The target is the preprotein translocase subunit SecB from Bacillota.

Target sequence: MKEAKVTIGATNIKTFKYENSFAAKQGDPLKMAVKTQMAVRLNPEAPTTAMVLVKFETSDEEKKIMAMELETVTPVSVSTFVDNLDDVIKKKYFPQIMMAVNEKIRIASTVVGLNIQTPPVTFMYTEDAE

Starting nanobody, numbered sequentially rather than by an antibody scheme: QVQLQESGGGLVQAGGSLRLSCTYSGQTFDIYAMGWFRQAPGKERETVATIEFYDDSTQYADAVKGRFTISRDNAKDTVYLEMNSLKPEDTAVYYCASSSSGRSGRRYDNWGQGTQVTVSS

The two are predicted to dock like this:
Amino acid sequence: MKEAKVTIGATNIKTFKYENSFAAKQGDPLKMAVKTQMAVRLNPEAPTTAMVLVKFETSDEEKKIMAMELETVTPVSVSTFVDNLDDVIKKKYFPQIMMAVNEKIRIASTVVGLNIQTPPVTFMYTEDAE
Amino acid sequence: QVQLQESGGGLVQAGGSLRLSCTYSGQTFDIYAMGWFRQAPGKERETVATIEFYDDSTQYADAVKGRFTISRDNAKDTVYLEMNSLKPEDTAVYYCASSSSGRSGRRYDNWGQGTQVTVSS
Repeated sequence: MKEAKVTIGATNIKTFKYENSFAAKQGDPLKMAVKTQMAVRLNPEAPTTAMVLVKFETSDEEKKIMAMELETVTPVSVSTFVDNLDDVIKKKYFPQIMMAVNEKIRIASTVVGLNIQTPPVTFMYTEDAE
Repeated sequence: QVQLQESGGGLVQAGGSLRLSCTYSGQTFDIYAMGWFRQAPGKERETVATIEFYDDSTQYADAVKGRFTISRDNAKDTVYLEMNSLKPEDTAVYYCASSSSGRSGRRYDNWGQGTQVTVSS
């Protein structure tokens, strides 16, 4: 009885978009909205592999002044077939993957001159936090 | 857990239109997909339309293609079903449901209470 080994690959940026009109009103700080979406994509041609996709978006609430979008991809492989690999990845490995994703978000924000504090992965998925 | 609340059902004449709404709350970061399902008396519950949260891609039952549209409003935490050209066979209780499972084992694990849609001839 052998347990599958799970290998989490490097998180890479797939898409990076940034627009800023610099039209914010003087003395009126932007209110920022943040949205994060995730997916796990399996490959029927390679059933021991998966890609974890995360899309991070931030903008002013009306999306008229500034927007940044970052999409990352993280490959995952297993040593042997695992039923419902996408659910397994979600349940056991998303916190680890999101740590790498949050680092990419922080770096991308620095590049465009934004000082965005990303939440720790545990804030996004913590059900048992004290 | 995710809480779902449907609204917008009612009685409408054939050829008419209704819009159903489903507001989701609670642990909504776990939602991978949502859908509308329906069950007519004496029939099995069937899928009407689904929407994936990552890219808003949609799927429809053949019986409703071209007449029904599923959509999501990110700002209002609401999924809609726009129903046009309604027929008496569309009469059913309509349910909103969410899924926290991946695509390979997709299960809708949280359900609303349902809203009645009745289409008179």

All structures and effects on binding described here are computed predictions, not laboratory measurements.

## Mutant 1: F29→I

Q: What does F29→I do in the binder's CDR1?

A: It is predicted to leave stability about the same, so the parent sequence stays. F29 only grazes target M38, while I29 rests against target T36 and F94. The branched side chain finds new neighbours, but with no evident benefit.

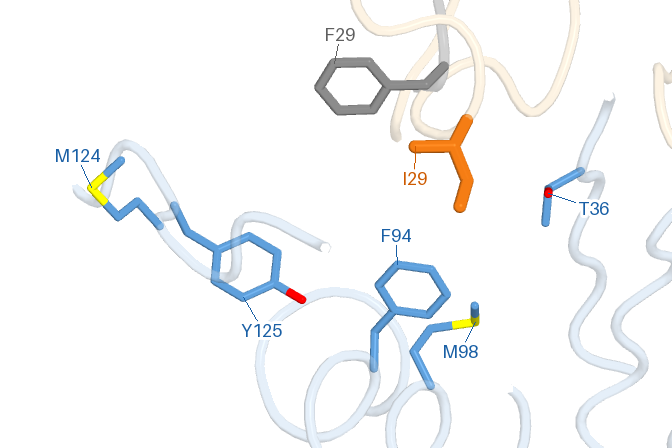
F29→I, with the old side chain in gray, the new one in orange, and target T36, F94, M98, M124 and Y125 in blue. These views use one predicted model apiece and draw its polar contacts as dashes; the text goes by what most predictions agree on, which may be fewer bonds.

## Mutant 2: Y54→I

Q: How does Y54→I, an aromatic-to-aliphatic swap in CDR2, fare?

A: This edit is predicted to destabilize the complex and is dropped. Binder Y54 lies against target strand residues Q37, M38, A39, L53, V54, K55 and E71, with a backbone hydrogen bond to K55 and a hydrogen bond to E71. The mutant cannot be placed reliably on the target. Isoleucine probably covers too little of this patch, and it has no hydroxyl to offer the glutamate.

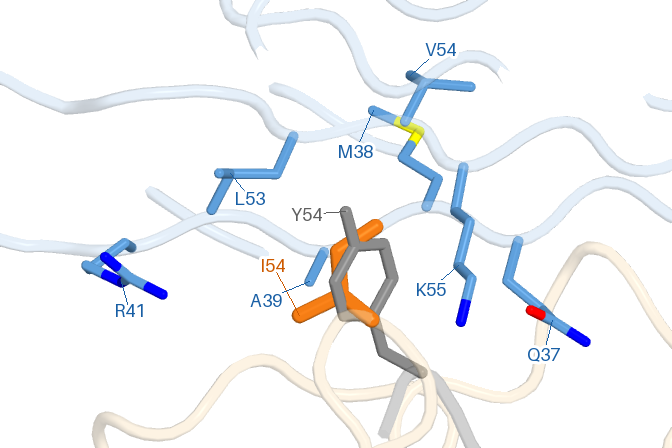
Y54→I beside target Q37, M38, A39, R41, L53, V54 and K55.

## Mutant 3: S100→L

Q: What happens when S100→L adds a hydrophobic side chain to CDR3?

A: It is expected to make little difference, and S100 stays. Serine and leucine both make a backbone hydrogen bond to target K90. A contact made through the main chain can survive a side-chain swap, which may explain the tolerance.

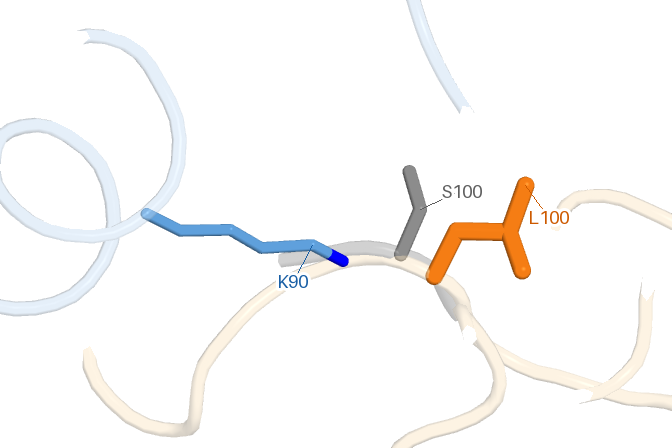
S100→L next to target K90.

## Mutant 4: R107→Y

Q: What comes of trading a CDR3 charge for a ring with R107→Y?

A: The swap is expected to hurt, so it is discarded. Binder R107 makes only light contact with target D87, yet the mutant has no dependable binding pose. One possible cause is the loss of attraction between arginine and aspartate, which can act without close packing.

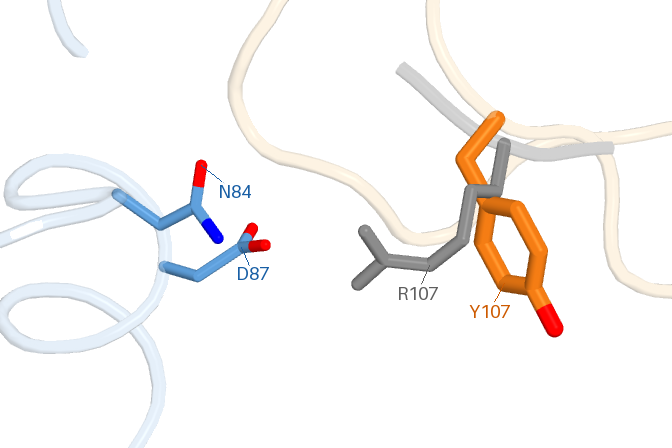
R107→Y overlaid on the parent's pose, near target N84 and D87.

## Mutant 5: F29→L

Q: How does CDR1 respond to F29→L?

A: Leucine is predicted to destabilize the complex, and F29 remains. The phenylalanine merely brushes target M38, but with leucine the binder's placement becomes uncertain. The contacts do not explain this. Since isoleucine is tolerated, side-chain shape may matter more than the ring itself.

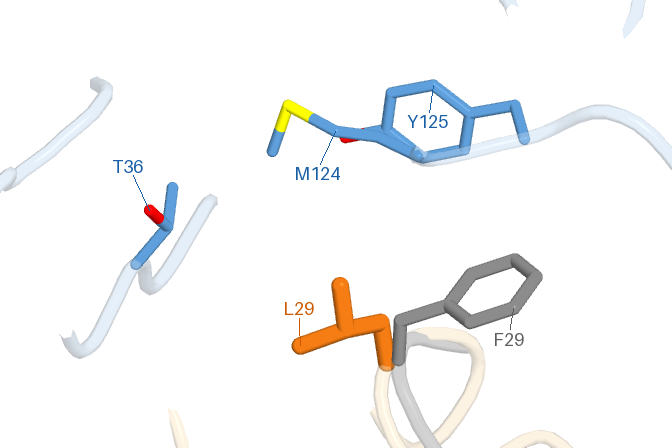
F29→L overlaid on the parent's pose, with target T36, M124 and Y125.

## Mutant 6: G102→N

Q: What if G102→N gives this CDR3 glycine a side chain?

A: That is expected to hurt, and the edit is not kept. Binder G102 forms a backbone hydrogen bond to D87 on a target helix, while no trustworthy pose emerges with asparagine. The loop may need glycine's small size or backbone freedom to approach so closely.

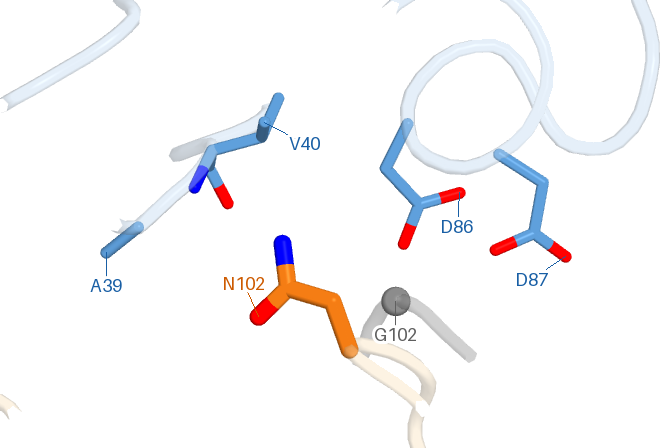
G102→N among target A39, V40, D86 and D87.

## Mutant 7: Y54→F

Q: What is the effect of Y54→F, which removes the tyrosine's hydroxyl in CDR2?

A: It is predicted to destabilize the complex, so Y54 stays. Phenylalanine keeps the ring that lies across the target strands, but cannot make the hydrogen bond to target E71, and the mutant has no reliable pose. This suggests that the hydroxyl matters and a ring alone is not enough.

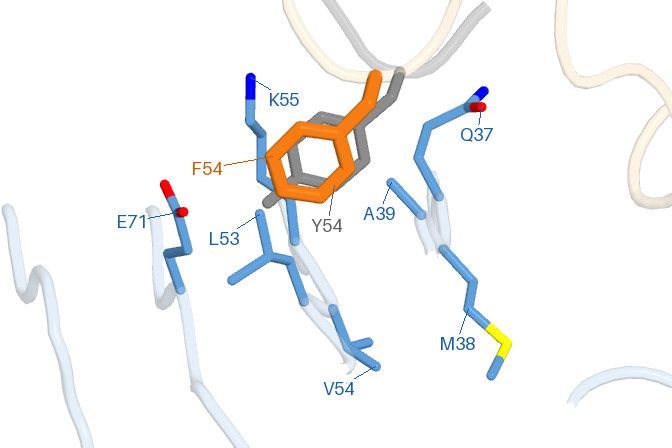
Y54→F against target Q37, M38, A39, L53, V54, K55 and E71.

## Mutant 8: S104→L

Q: How does S104→L play out in CDR3?

A: Leucine here is expected to hurt and is set aside. Binder S104 engages target D86 through both backbone and side-chain hydrogen bonds, whereas the mutant cannot be positioned with confidence. A greasy group in place of a hydroxyl is probably a poor partner for the carboxylate.

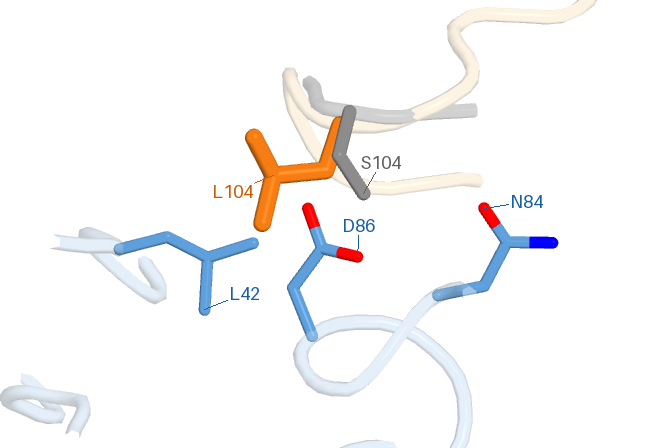
S104→L overlaid on the parent's pose, near target L42, N84 and D86.

## Mutant 9: S101→R

Q: What does a positive charge from S101→R do in CDR3?

A: Predicted stability is essentially unchanged, and the parent sequence keeps S101. The serine skims target D87, and arginine leans more fully against it. Despite their opposite charges, no salt bridge appears, which may be why the extra contact earns nothing.

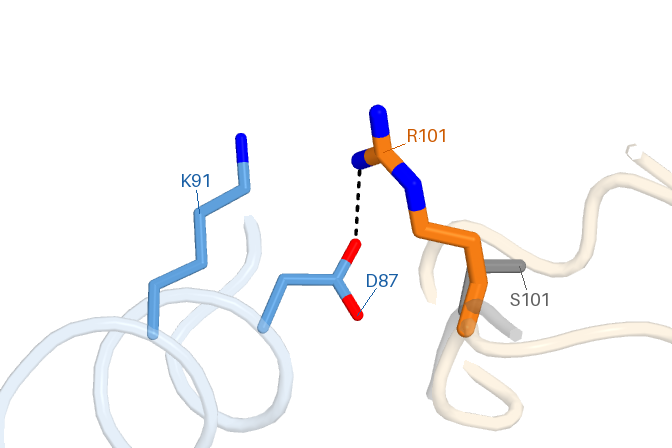
S101→R with target D87 and K91.

## Mutant 10: Y32→W

Q: What happens when Y32→W enlarges an aromatic residue in CDR1?

A: Tryptophan is predicted to stabilize the complex, and this mutant becomes the parent sequence. Binder Y32 rests only on target K90. W32 keeps that contact and adds target A39, V40 and F94, spanning a strand and a helix. Nearby, binder D30 gains a salt bridge with K90. The broader ring likely fills this largely hydrophobic patch more completely, and the new charge pair may contribute too.

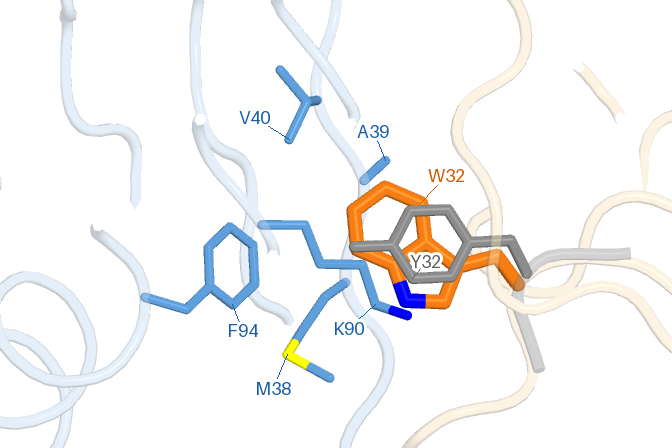
Y32→W among target M38, A39, V40, K90 and F94.

## Mutant 11: Y54→I

Q: With W32 in the binder, what does Y54→I do?

A: It is predicted to destabilize the complex strongly and is rejected. Binder Y54 still covers the target strands and bonds to K55 and E71, and isoleucine again leaves the pose unresolved. The added packing in CDR1 apparently cannot stand in for these CDR2 contacts.

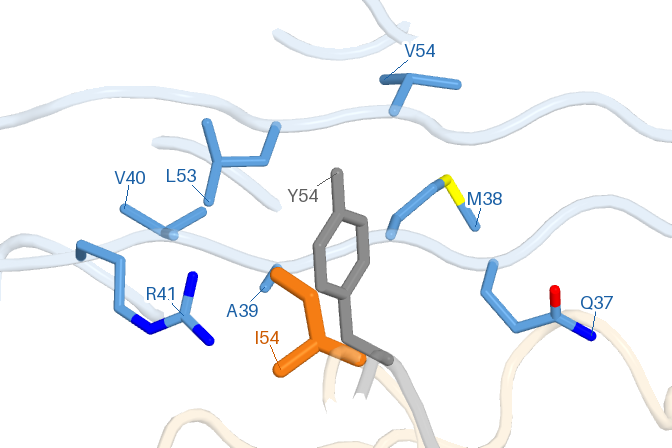
Y54→I overlaid on the parent's pose, with target Q37, M38, A39, V40, R41, L53 and V54.

## Mutant 12: F53→L

Q: How does F53→L, one position earlier in CDR2, turn out?

A: This edit is expected to help, and it joins W32 in the parent sequence. Both phenylalanine and leucine at binder position 53 make only glancing contact with target Q37, so the contacts offer no clear reason for the gain.

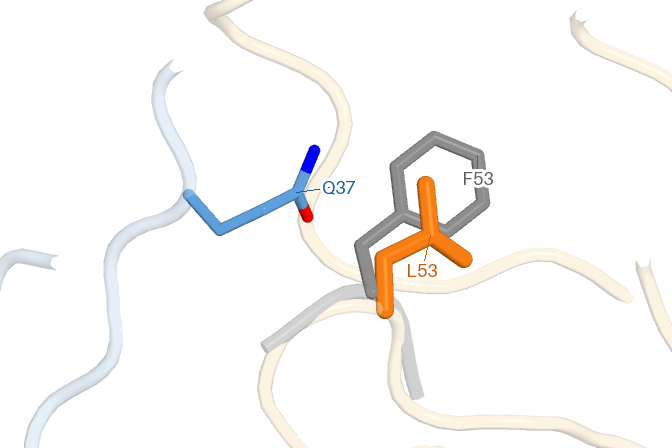
Binder F53→L next to target Q37.

## Mutant 13: F29→L

Q: What does F29→L do in a binder carrying W32 and L53?

A: It is expected to hurt badly, so F29 is retained. The phenylalanine sits at the edge of target T36 and M38, and leucine once more yields no credible pose. Such faint contacts cannot account for so large a loss, though a role in shaping CDR1 is possible.

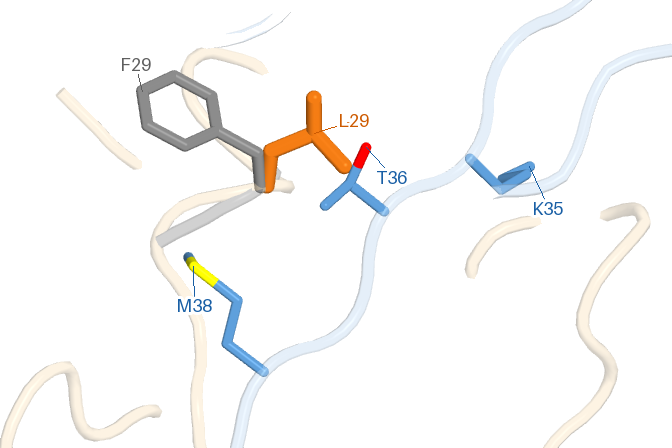
F29→L overlaid on the parent's pose, near target K35, T36 and M38.

## Mutant 14: Y54→I

Q: How does Y54→I behave now that its neighbour in the binder is L53?

A: The edit is predicted to destabilize the complex severely and is left out. Tyrosine has the same broad footprint and the same bonds to target K55 and E71, while the isoleucine mutant has no convincing placement. Changing the neighbour does not seem to relax the demands on this position.

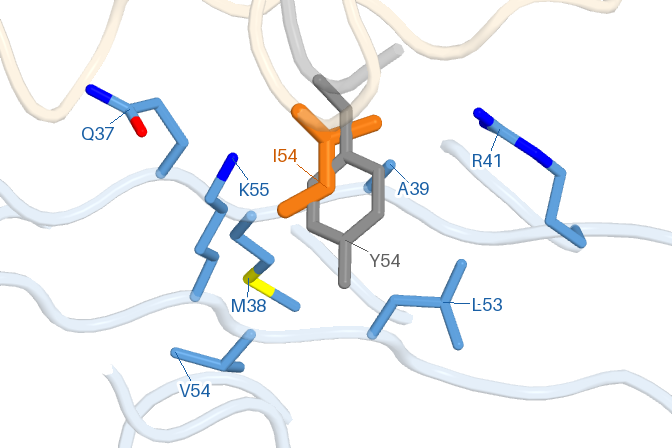
Y54→I with target Q37, M38, A39, R41, L53, V54 and K55.

## Mutant 15: S104→G

Q: What follows when S104→G removes a CDR3 side chain?

A: Glycine is expected to hurt, and serine stays. In the current parent sequence, S104 hydrogen-bonds to target N84 and D86 and also makes a backbone bond to D86. G104 only brushes these two, and binder R107 loses a salt bridge that it has by now formed with target D87. Because glycine adds no bulk, the serine's bonds themselves probably matter, perhaps by steadying the loop.

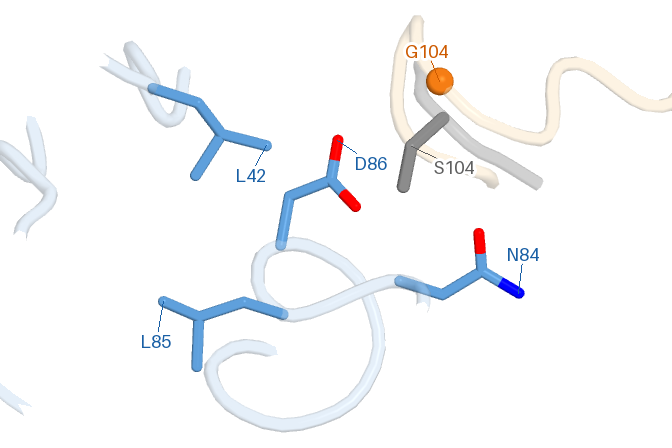
S104→G beside target L42, N84, L85 and D86.

## Mutant 16: Y54→M

Q: What about Y54→M, which puts a long, flexible side chain in CDR2?

A: Methionine is predicted to destabilize the complex greatly and is not adopted. Tyrosine's packing on the target strands and its bonds to K55 and E71 give way to an uncertain pose. Like isoleucine and phenylalanine, methionine lacks a hydroxyl, consistent with a site that needs polar bonding as well as hydrophobic cover.

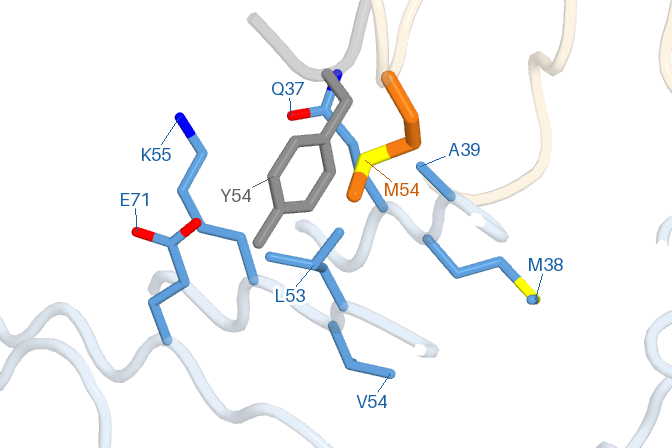
Y54→M against target Q37, M38, A39, L53, V54, K55 and E71.

## Mutant 17: S104→M

Q: How does CDR3 take S104→M?

A: It is expected to hurt a great deal, leaving the parent sequence as it is. Methionine cannot reproduce serine's hydroxyl bonds to target N84 and D86, and no reliable arrangement is found. With leucine and glycine also losing out, a small hydrogen-bonding side chain looks like the best fit.

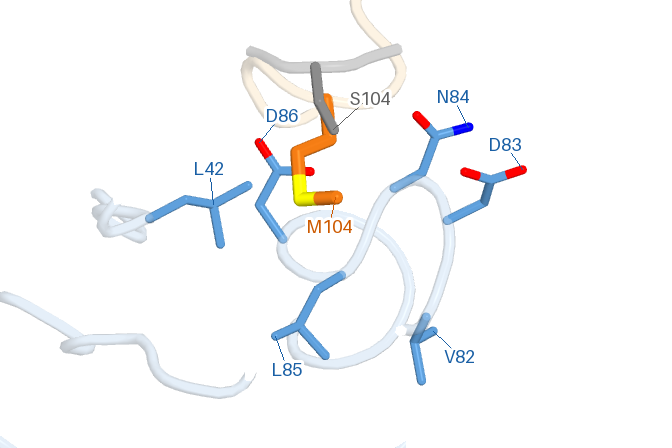
S104→M overlaid on the parent's pose, with target L42, V82, D83, N84, L85 and D86.

## Mutant 18: G105→N

Q: What does G105→N do by adding an amide to CDR3?

A: It is predicted to stabilize the complex and is carried forward. Glycine and asparagine both make only marginal contact with target N84 and D87, so no new contact explains the result. Asparagine might restrict the loop to a useful shape, but that is conjecture.

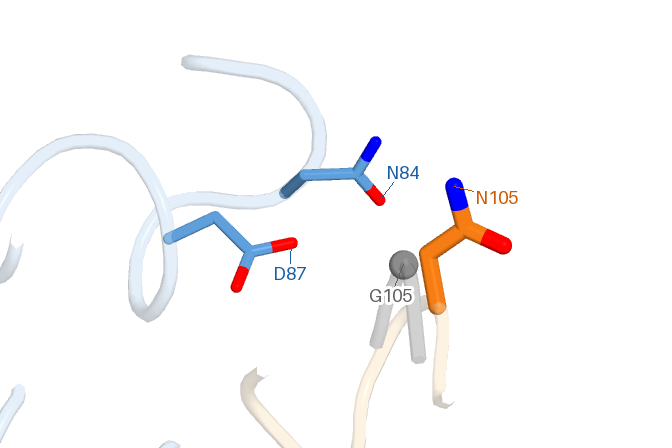
G105→N near target N84 and D87.

## What SecB wants from a binder

The best design overall is Y32→W + F53→L + G105→N. Together these edits are predicted to stabilize the complex greatly relative to the start, and the interface is modelled with confidence.

Final sequence: QVQLQESGGGLVQAGGSLRLSCTYSGQTFDIWAMGWFRQAPGKERETVATIELYDDSTQYADAVKGRFTISRDNAKDTVYLEMNSLKPEDTAVYYCASSSSGRSNRRYDNWGQGTQVTVSS

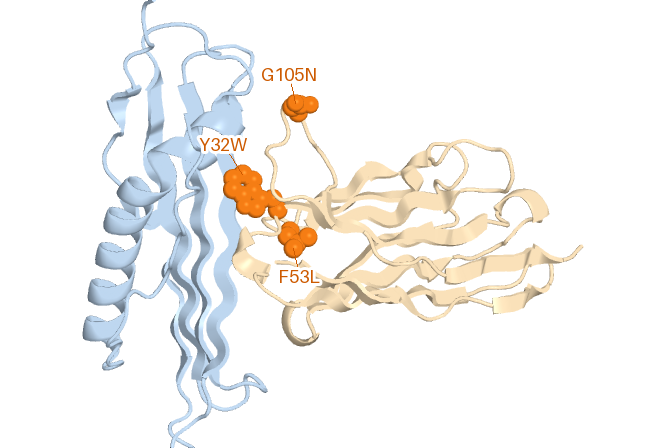
The whole final complex, with the target in pale blue, the binder in pale orange and the side chains of Y32→W + F53→L + G105→N as orange spheres.

The predictions favor two aromatic anchors on the binder. Position 54 calls for tyrosine, with its ring across the target strands and its hydroxyl available to target E71. Position 32 does better with tryptophan, which in the final model covers target M38, A39, V40, K90 and F94. Next to the tyrosine, leucine is preferred to phenylalanine at binder position 53, where it ends up against target Q37.

Complementary charges surround these anchors. Binder D30, D55 and D77 pair with target K90, R41 and K35 respectively, and binder R107 pairs with target D87. Backbone hydrogen bonds link binder S100, G102 and R103 to target K90, D87 and D86, and framework N74 to target K35. In CDR3, the models favor glycine at 102, asparagine at 105, and a serine at 104 that can bond to target N84 and D86.

The predictions argue against giving up the hydroxyl at binder position 54 or 104, and against asparagine at 102, tyrosine at 107 or leucine at 29. Extra contact alone, as with I29 or R101, brings no expected gain. They favor adding hydrophobic surface where the target's strand meets its helix, while preserving the small, polar and charged residues that face target N84, D86 and D87.